Substitutions in a minibinder against a DUF1653 domain-containing protein

The target is a DUF1653 domain-containing protein from Candidatus Falkowbacteria.

Target sequence: MSQPLKLGKYHHYKGKEYDVIGFARHSETLEEMVVYRALYNDDRFGPEALWVRPQSLFLSNVIVDGRAIPRFKYIPKLYVGCSLTQAPSEFRAQVESFKNSLRADYDILDFVGLVAGTDTDVFLHDTDCVRSCDLFVAICDYPAIGLGYELGVALEMGKPVIALARHAACVSRLVLGINKPNFHFYRYTELFETLSVIANEIAAEK

Starting binder sequence: MERALLVVYPRLGRLVAEIRFPSGRRIRRSYPASMSAKAVARALKREFREEGVELLTSEEAFELYRRR

Structure prediction before any mutation:
Amino acid sequence: MSQPLKLGKYHHYKGKEYDVIGFARHSETLEEMVVYRALYNDDRFGPEALWVRPQSLFLSNVIVDGRAIPRFKYIPKLYVGCSLTQAPSEFRAQVESFKNSLRADYDILDFVGLVAGTDTDVFLHDTDCVRSCDLFVAICDYPAIGLGYELGVALEMGKPVIALARHAACVSRLVLGINKPNFHFYRYTELFETLSVIANEIAAEK
Amino acid sequence: MERALLVVYPRLGRLVAEIRFPSGRRIRRSYPASMSAKAVARALKREFREEGVELLTSEEAFELYRRR
Repeated sequence: MSQPLKLGKYHHYKGKEYDVIGFARHSETLEEMVVYRALYNDDRFGPEALWVRPQSLFLSNVIVDGRAIPRFKYIPKLYVGCSLTQAPSEFRAQVESFKNSLRADYDILDFVGLVAGTDTDVFLHDTDCVRSCDLFVAICDYPAIGLGYELGVALEMGKPVIALARHAACVSRLVLGINKPNFHFYRYTELFETLSVIANEIAAEK
Repeated sequence: MERALLVVYPRLGRLVAEIRFPSGRRIRRSYPASMSAKAVARALKREFREEGVELLTSEEAFELYRRR
């Protein structure tokens, strides 16, 4: 079954990418329309060209090499949370590399609050990431009160959550005791093995 | 001086650089996959500094926070 139409990034079957920014109704025909922006510089129409298309056509399939594939394939939004203050620098670098591997398939909602300047800006940015994500990936190897807050927000909103920790990590019993259908906890030997856990969770949500 | 997050990563056979502002604005640049991520980052930092924007990686942003 096709997914509901979402705001966010889409991969067009011809290879270009777009950001769906809104929906509209054609004032004369009453046809439902998708409003989207190019994520590339068009030689004719410039950077960030704005387009509109009937919703039914946007969500349709096309035949490529005998296979039906989506005309526009949604790119899921992931928020990856991890301790900044308690995690050693080597682990933080590993997490950044892990996020780069995820960027091959997903839109990673980065922690931009550190560049914003005020503590309120950090709060607003981080909670916006939790609120707008399709999957919250919580790296629980090191304690972080902020990560715990984000977990609470995600769980109360019914967001899918995957919490990760290496086998030896001491994870709060409050986290280990979570018994909600939208929460899954996995222990890993190598962080990068969890790329498949994430992919399976996203496939299951279709 | 305005600050923005810089992320450089491979995607779809190219090297992609994204500049992410706290406002939610994103600027995306694309380069041949053979280019050095460090060289791309250095060039972008110079370019944006001339326009009043300091580009920081996640680690650089954290280091500035930790020092205050």

All the structures and binding effects described here are computed, and none has been measured.

Is the S58P variant predicted to bind worse than the starting design? No, they are comparable. S58, in the binder's second helix, only grazes target E96 and L114, while proline rests against E96. That closer contact brings no evident benefit, and the starting design is kept.

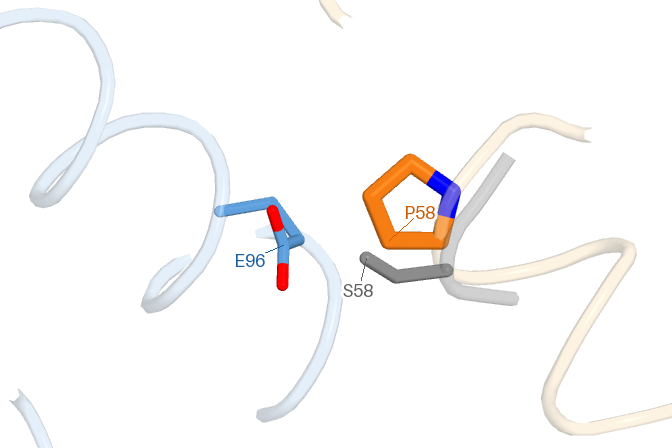
S58P beside target E96, with the old side chain in gray, the new one in orange and the target in blue. Each close-up shows one of several predicted models, with close polar atoms joined by dashes; a bond that most other predictions lack is treated as absent in the text.

If R3L were adopted, would it be worth keeping for binding? Not especially, as predicted binding barely changes. Arginine and leucine at this position in the binder's first strand both lie against target V115, which suggests that the contact needs a stretch of hydrocarbon more than a charge. R3 stays.

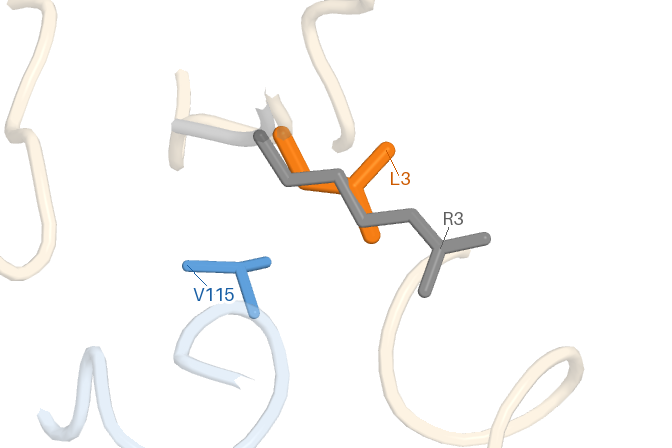
R3L beside target V115.

Is L56F positive, negative or null for predicted affinity? Null, most likely. L56, in the binder's fourth strand, touches target V115, and so does phenylalanine. Binder S58 also gains a hydrogen bond to target E96, but the larger ring and the new bond bring no net advantage, so leucine stays.

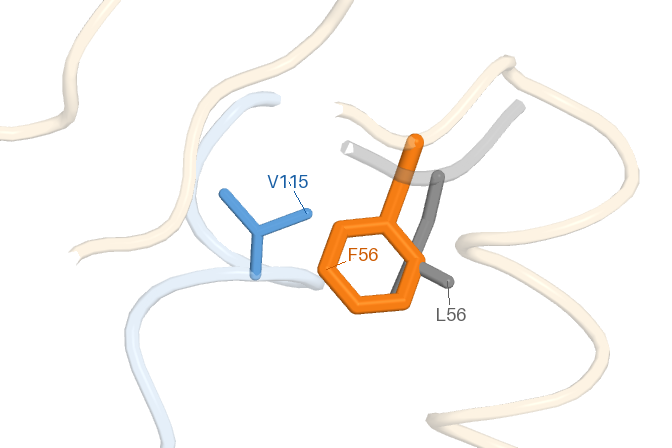
L56F beside target V115.

Does A4I belong under stronger binder, weaker binder or no change? Weaker binder, by prediction. A4, in the binder's first strand, brushes target V115, whereas isoleucine makes no consistent target contact. Elsewhere, binder P22 loses touch with V115, although binder S58 gains a hydrogen bond to target E96. The bulkier, branched side chain may disturb the binder's own packing, and it is not carried forward.

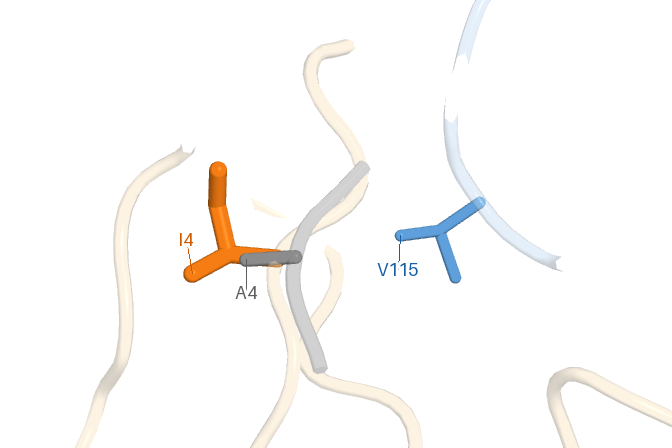
A4I with target V115.

Is the Y9D variant predicted to bind the target more strongly? No, it appears to bind far more weakly. Y9, in the binder's first strand, lies against target R103. With aspartate, the binder cannot be placed reliably on the target, so there are no new contacts to interpret. An acid might seem a good partner for arginine, but it probably cannot replace the broad surface of an aromatic ring. Y9 stays.

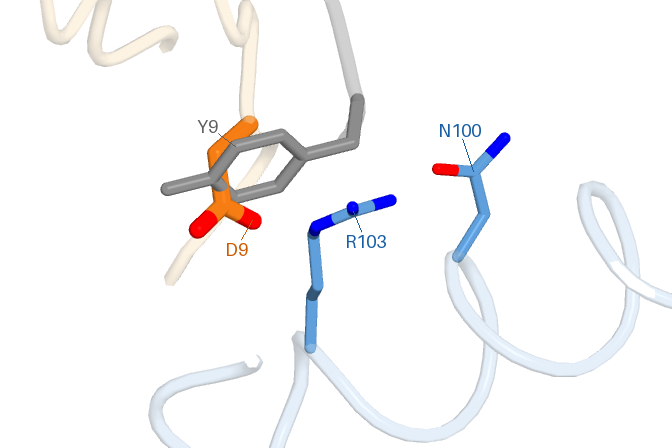
Y9D with target N100 and R103.

Is the P22L variant worse at binding than the best design so far? No, it is predicted to be better. P22, in a binder loop, touches target V115, A116 and H125, and its backbone forms a hydrogen bond with H125. Leucine gives up that bond and the V115 contact, keeps touching A116 and H125, and reaches target D121. Binder L5 and A61 now meet V115, and binder R3 meets A116. A longer nonpolar side chain on a less constrained backbone may let this region settle more snugly. P22L is carried forward.

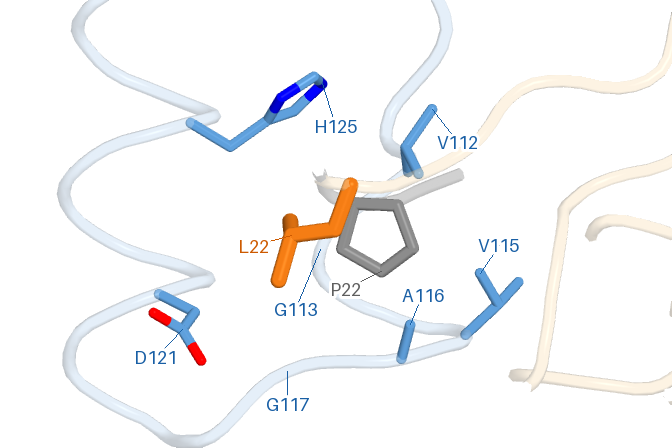
P22L among target residues including V115, A116, D121 and H125.

If E59Y were added to the P22L design, would it be worth keeping? No, predicted binding declines with it. E59, in the binder's second helix, forms a salt bridge with target R92, while tyrosine finds no lasting partner. The recently gained contacts of binder R3 with target A116 and binder A61 with target V115 also disappear. Losing the charge pair is a plausible cause, and E59 stays.

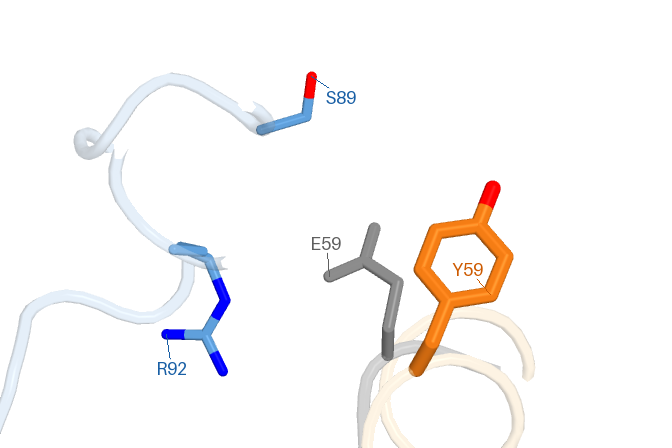
E59Y with target S89 and R92.

How does L12R rate for predicted affinity: positive, negative or null? Most likely null. L12, in a binder loop, only skims target H11 and E17. Arginine lies against H11, donates a hydrogen bond to it and forms a salt bridge with E17. These contacts look favorable, but they may only repay the cost of stripping water from charged groups and ordering a flexible side chain. L12 stays.

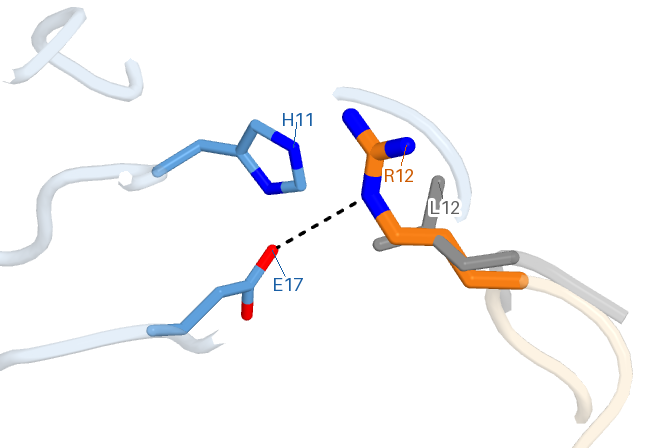
L12R beside target H11 and E17.

Does A61G make a stronger binder, a weaker binder or no difference? A weaker binder is predicted. A61, in the binder's second helix, sets its methyl group against target L114 and V115, which glycine hardly reaches. Binder R3 loses target A116, binder F62 loses target T85, and binder E59 loses its salt bridge with target R92. New contacts from binder S58 and Y65 to target E96 and L84, respectively, do not compensate. Glycine probably costs nonpolar packing and may also loosen the helix, so A61 stays.

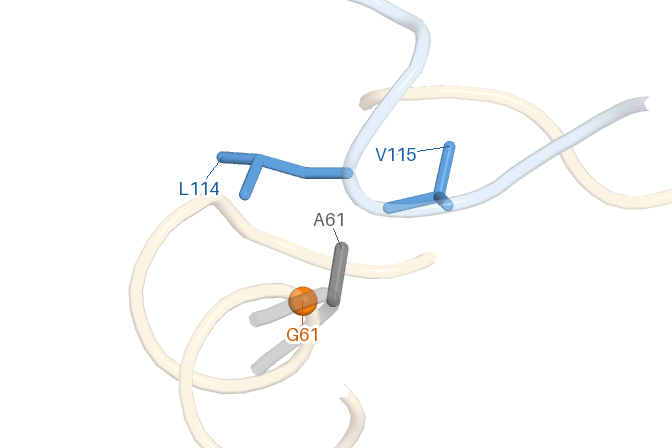
A61G beside target L114 and V115.

Is the R20K variant predicted to bind the target more strongly? Yes, it appears to. R20, in the binder's second strand, forms salt bridges with target D107 and D110 and a hydrogen bond to the backbone of target I108, but it sits near the target's positive K9 and R103. Lysine keeps the D110 bridge and the I108 bond, fits against target D110 and V112, and is clear of K9, though still near R103.

The D107 bridge is lost. Binder R26 also parts from target K9 and D107, and binder L56 from target V115. A closer fit and less crowding of positive charge may outweigh the lost contacts. R20K joins P22L in the best design so far.

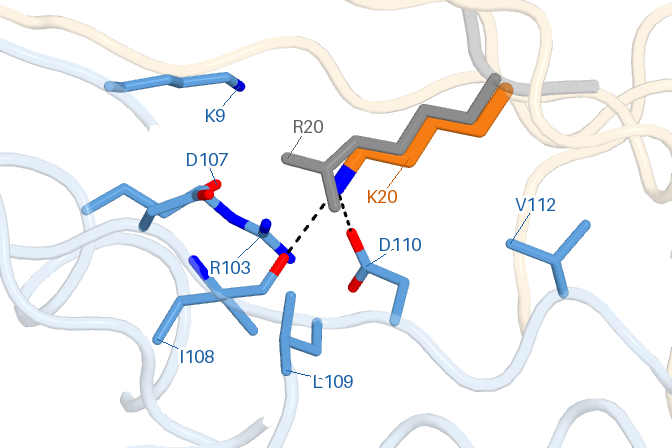
R20K among target residues including K9, R103, D107, I108, D110 and V112.

With R20K now in place, is the L12R variant worse at binding than the best design so far? No, they are predicted to be comparable. Arginine again replaces leucine's glancing contacts with a salt bridge to target E17 and with packing and a hydrogen bond at target H11. These extra polar contacts give no net gain in either setting, and L12 stays.

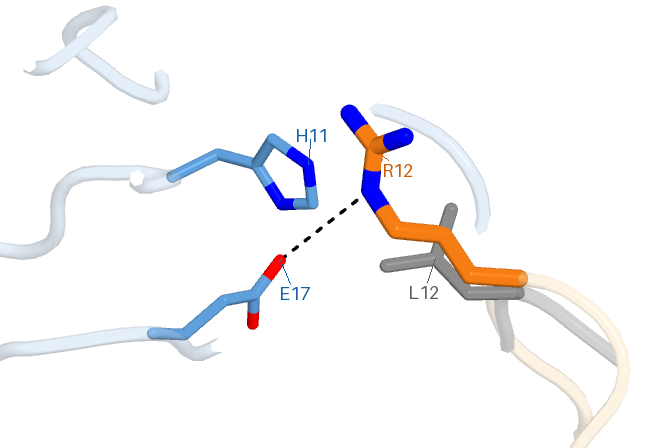
L12R with target H11 and E17.

Would Y9I be worth keeping for binding? No, predicted binding declines sharply. In the best design so far, binder Y9 spans target N100 and R103, whereas isoleucine reaches only R103. Binder K20 also stops resting against target D110 and is no longer close to R103. Being nonpolar is apparently not enough here, perhaps because a short, branched side chain cannot cover the target helix as a flat ring does. Y9 stays.

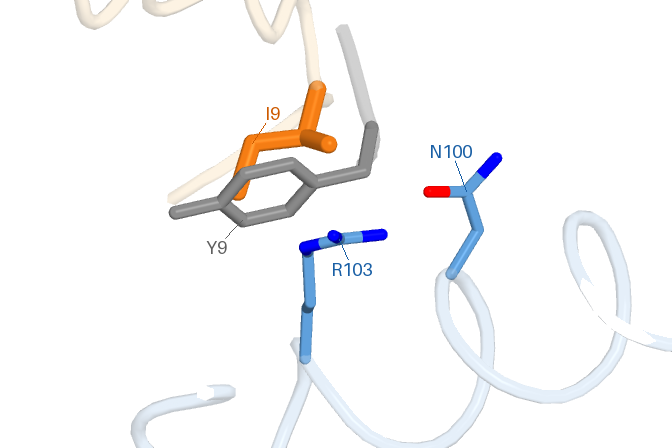
Y9I beside target N100 and R103.

Is the predicted effect of P10L on affinity positive, negative or null? Null, most likely. P10, in the binder's first strand, has no persistent contact with the target, and leucine only brushes target A104. The position seems peripheral to the interface, and proline is retained.

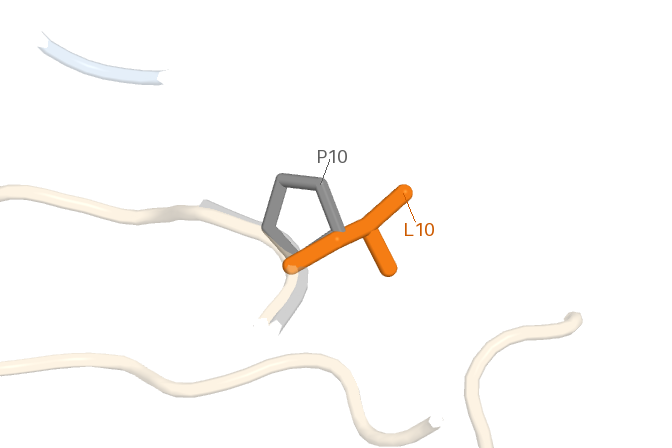
P10L, with no target residue close enough to be drawn.

Where does R28L fall: stronger binder, weaker binder or no change? Stronger binder, according to the prediction. R28, in the binder's third strand, touches target L39 and forms a salt bridge with target E17, but lies near the like charge of target K9. Leucine keeps only the L39 contact.

Elsewhere, the backbone of binder V8 gains a hydrogen bond to target N100. Around target K9, binder R26 makes contact, binder R11 brings its positive charge close, and binder E18 loses its salt bridge. With so many shifts the cause is uncertain, but an uncharged, nonpolar side chain plausibly suits a spot beside L39 and K9. R28L is carried forward with R20K and P22L.

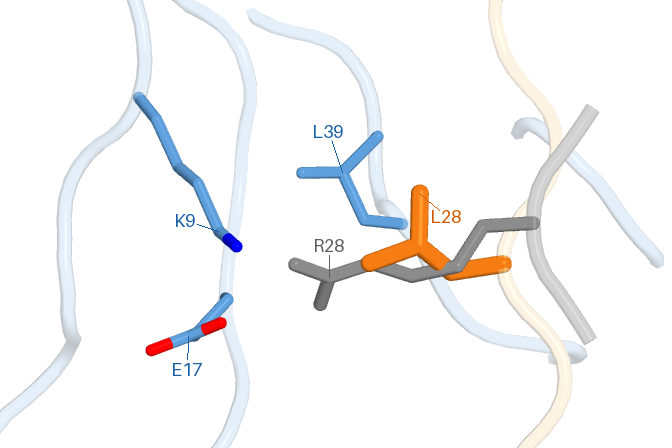
R28L with target K9, E17 and L39.

Is the E63M variant predicted to bind more strongly? No, it appears comparable. E63, in the binder's second helix, has a salt bridge with target R92 in the starting design but by now only grazes it. Methionine does the same, so there seems little to gain or lose. The backbone hydrogen bond from binder V8 to target N100 disappears without evident cost. E63 stays.

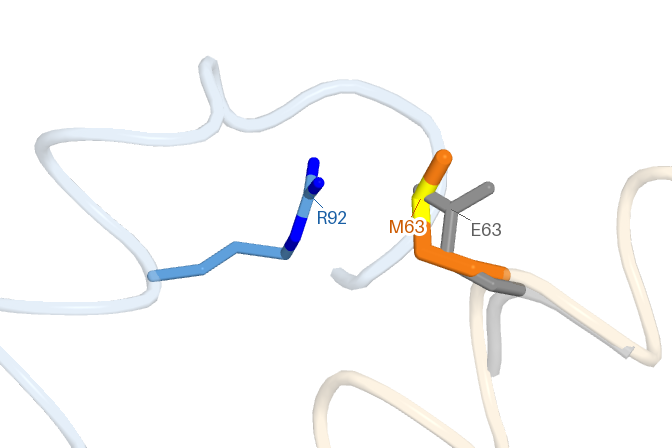
E63M beside target R92.

Is the E18N variant worse at binding than the best design so far? Yes, it is predicted to be worse. E18, in the binder's second strand, sits near the like charge of target D107, and asparagine has no regular target contact, so the local change does not explain the decline. Elsewhere, binder V8 loses its hydrogen bond to target N100, binder R26 leaves target L39, and binder K20 is no longer near target R103. The glutamate may help position the binder's nearby positive side chains, and it is retained.

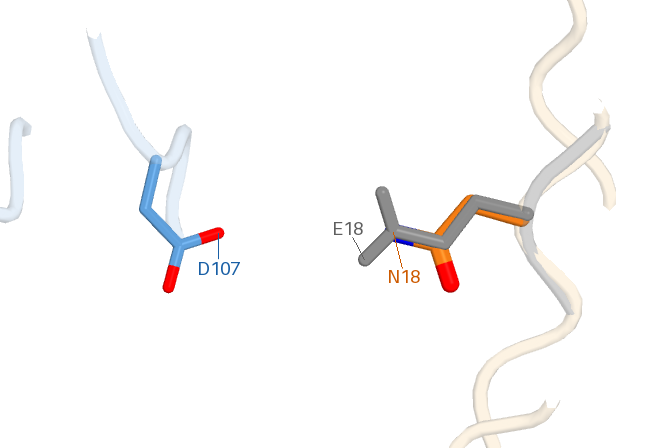
E18N with target D107.

If Y9Q were adopted, would it be worth keeping? No, predicted binding falls steeply. Glutamine touches target N100 and R103, as tyrosine does, and binder I27 gains a contact with target E48. However, hydrogen bonds are lost between the backbone of binder V8 and N100, and between binder R11 and the backbone of target A104. Since aspartate, isoleucine and glutamine all fare much worse, tyrosine's size and flat ring probably matter more than simply reaching the same neighbors. Y9 stays.

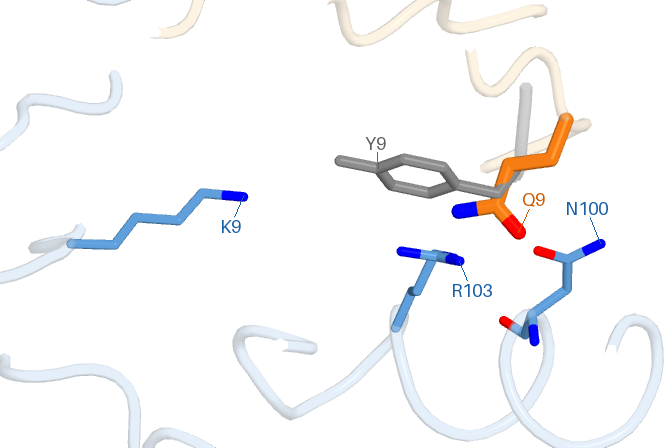
Y9Q with target K9, N100 and R103.

The best design overall carries R20K, P22L and R28L. It is predicted to bind far better than the starting design, and its interface is modelled with confidence.

Final binder sequence: MERALLVVYPRLGRLVAEIKFLSGRRILRSYPASMSAKAVARALKREFREEGVELLTSEEAFELYRRR

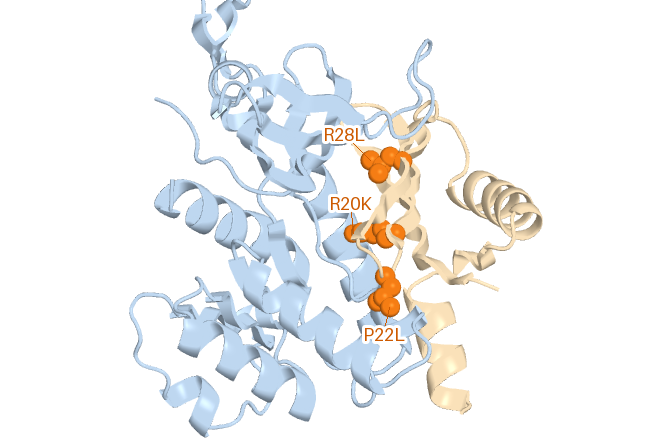
The whole final complex, with the target in pale blue, the binder in pale orange and the side chains that differ from the start as orange spheres.

Against this target, the predictions most clearly favor keeping tyrosine at binder position 9, across target N100 and R103. They favor lysine over arginine at binder position 20, paired with target D110 and the backbone of I108. They also favor leucine at binder position 22, against target D121 and H125, and at position 28, against target L39. The gains at 20 and 28 each come despite lost salt bridges, which suggests that fit and the surrounding charges matter more than adding charge pairs.

In the binder's second helix, the predictions favor glutamate at 59 for target R92 and alanine at 61 for target L114 and V115. Other modelled contacts are untested by substitution, including binder L5 on target D110 and V112, binder V7 on target R103, binder R11 at target E17 and the backbone of R103 and A104, and binder F62 on target L84, T85 and R92. Binder positions 3, 10, 12, 56, 58 and 63 tolerate the substitutions tried but gain nothing from them. The changes to avoid, on these predictions, are removing the ring at binder position 9, putting isoleucine at 4 or glycine at 61, and trading the glutamates at 18 and 59 for asparagine and tyrosine, respectively.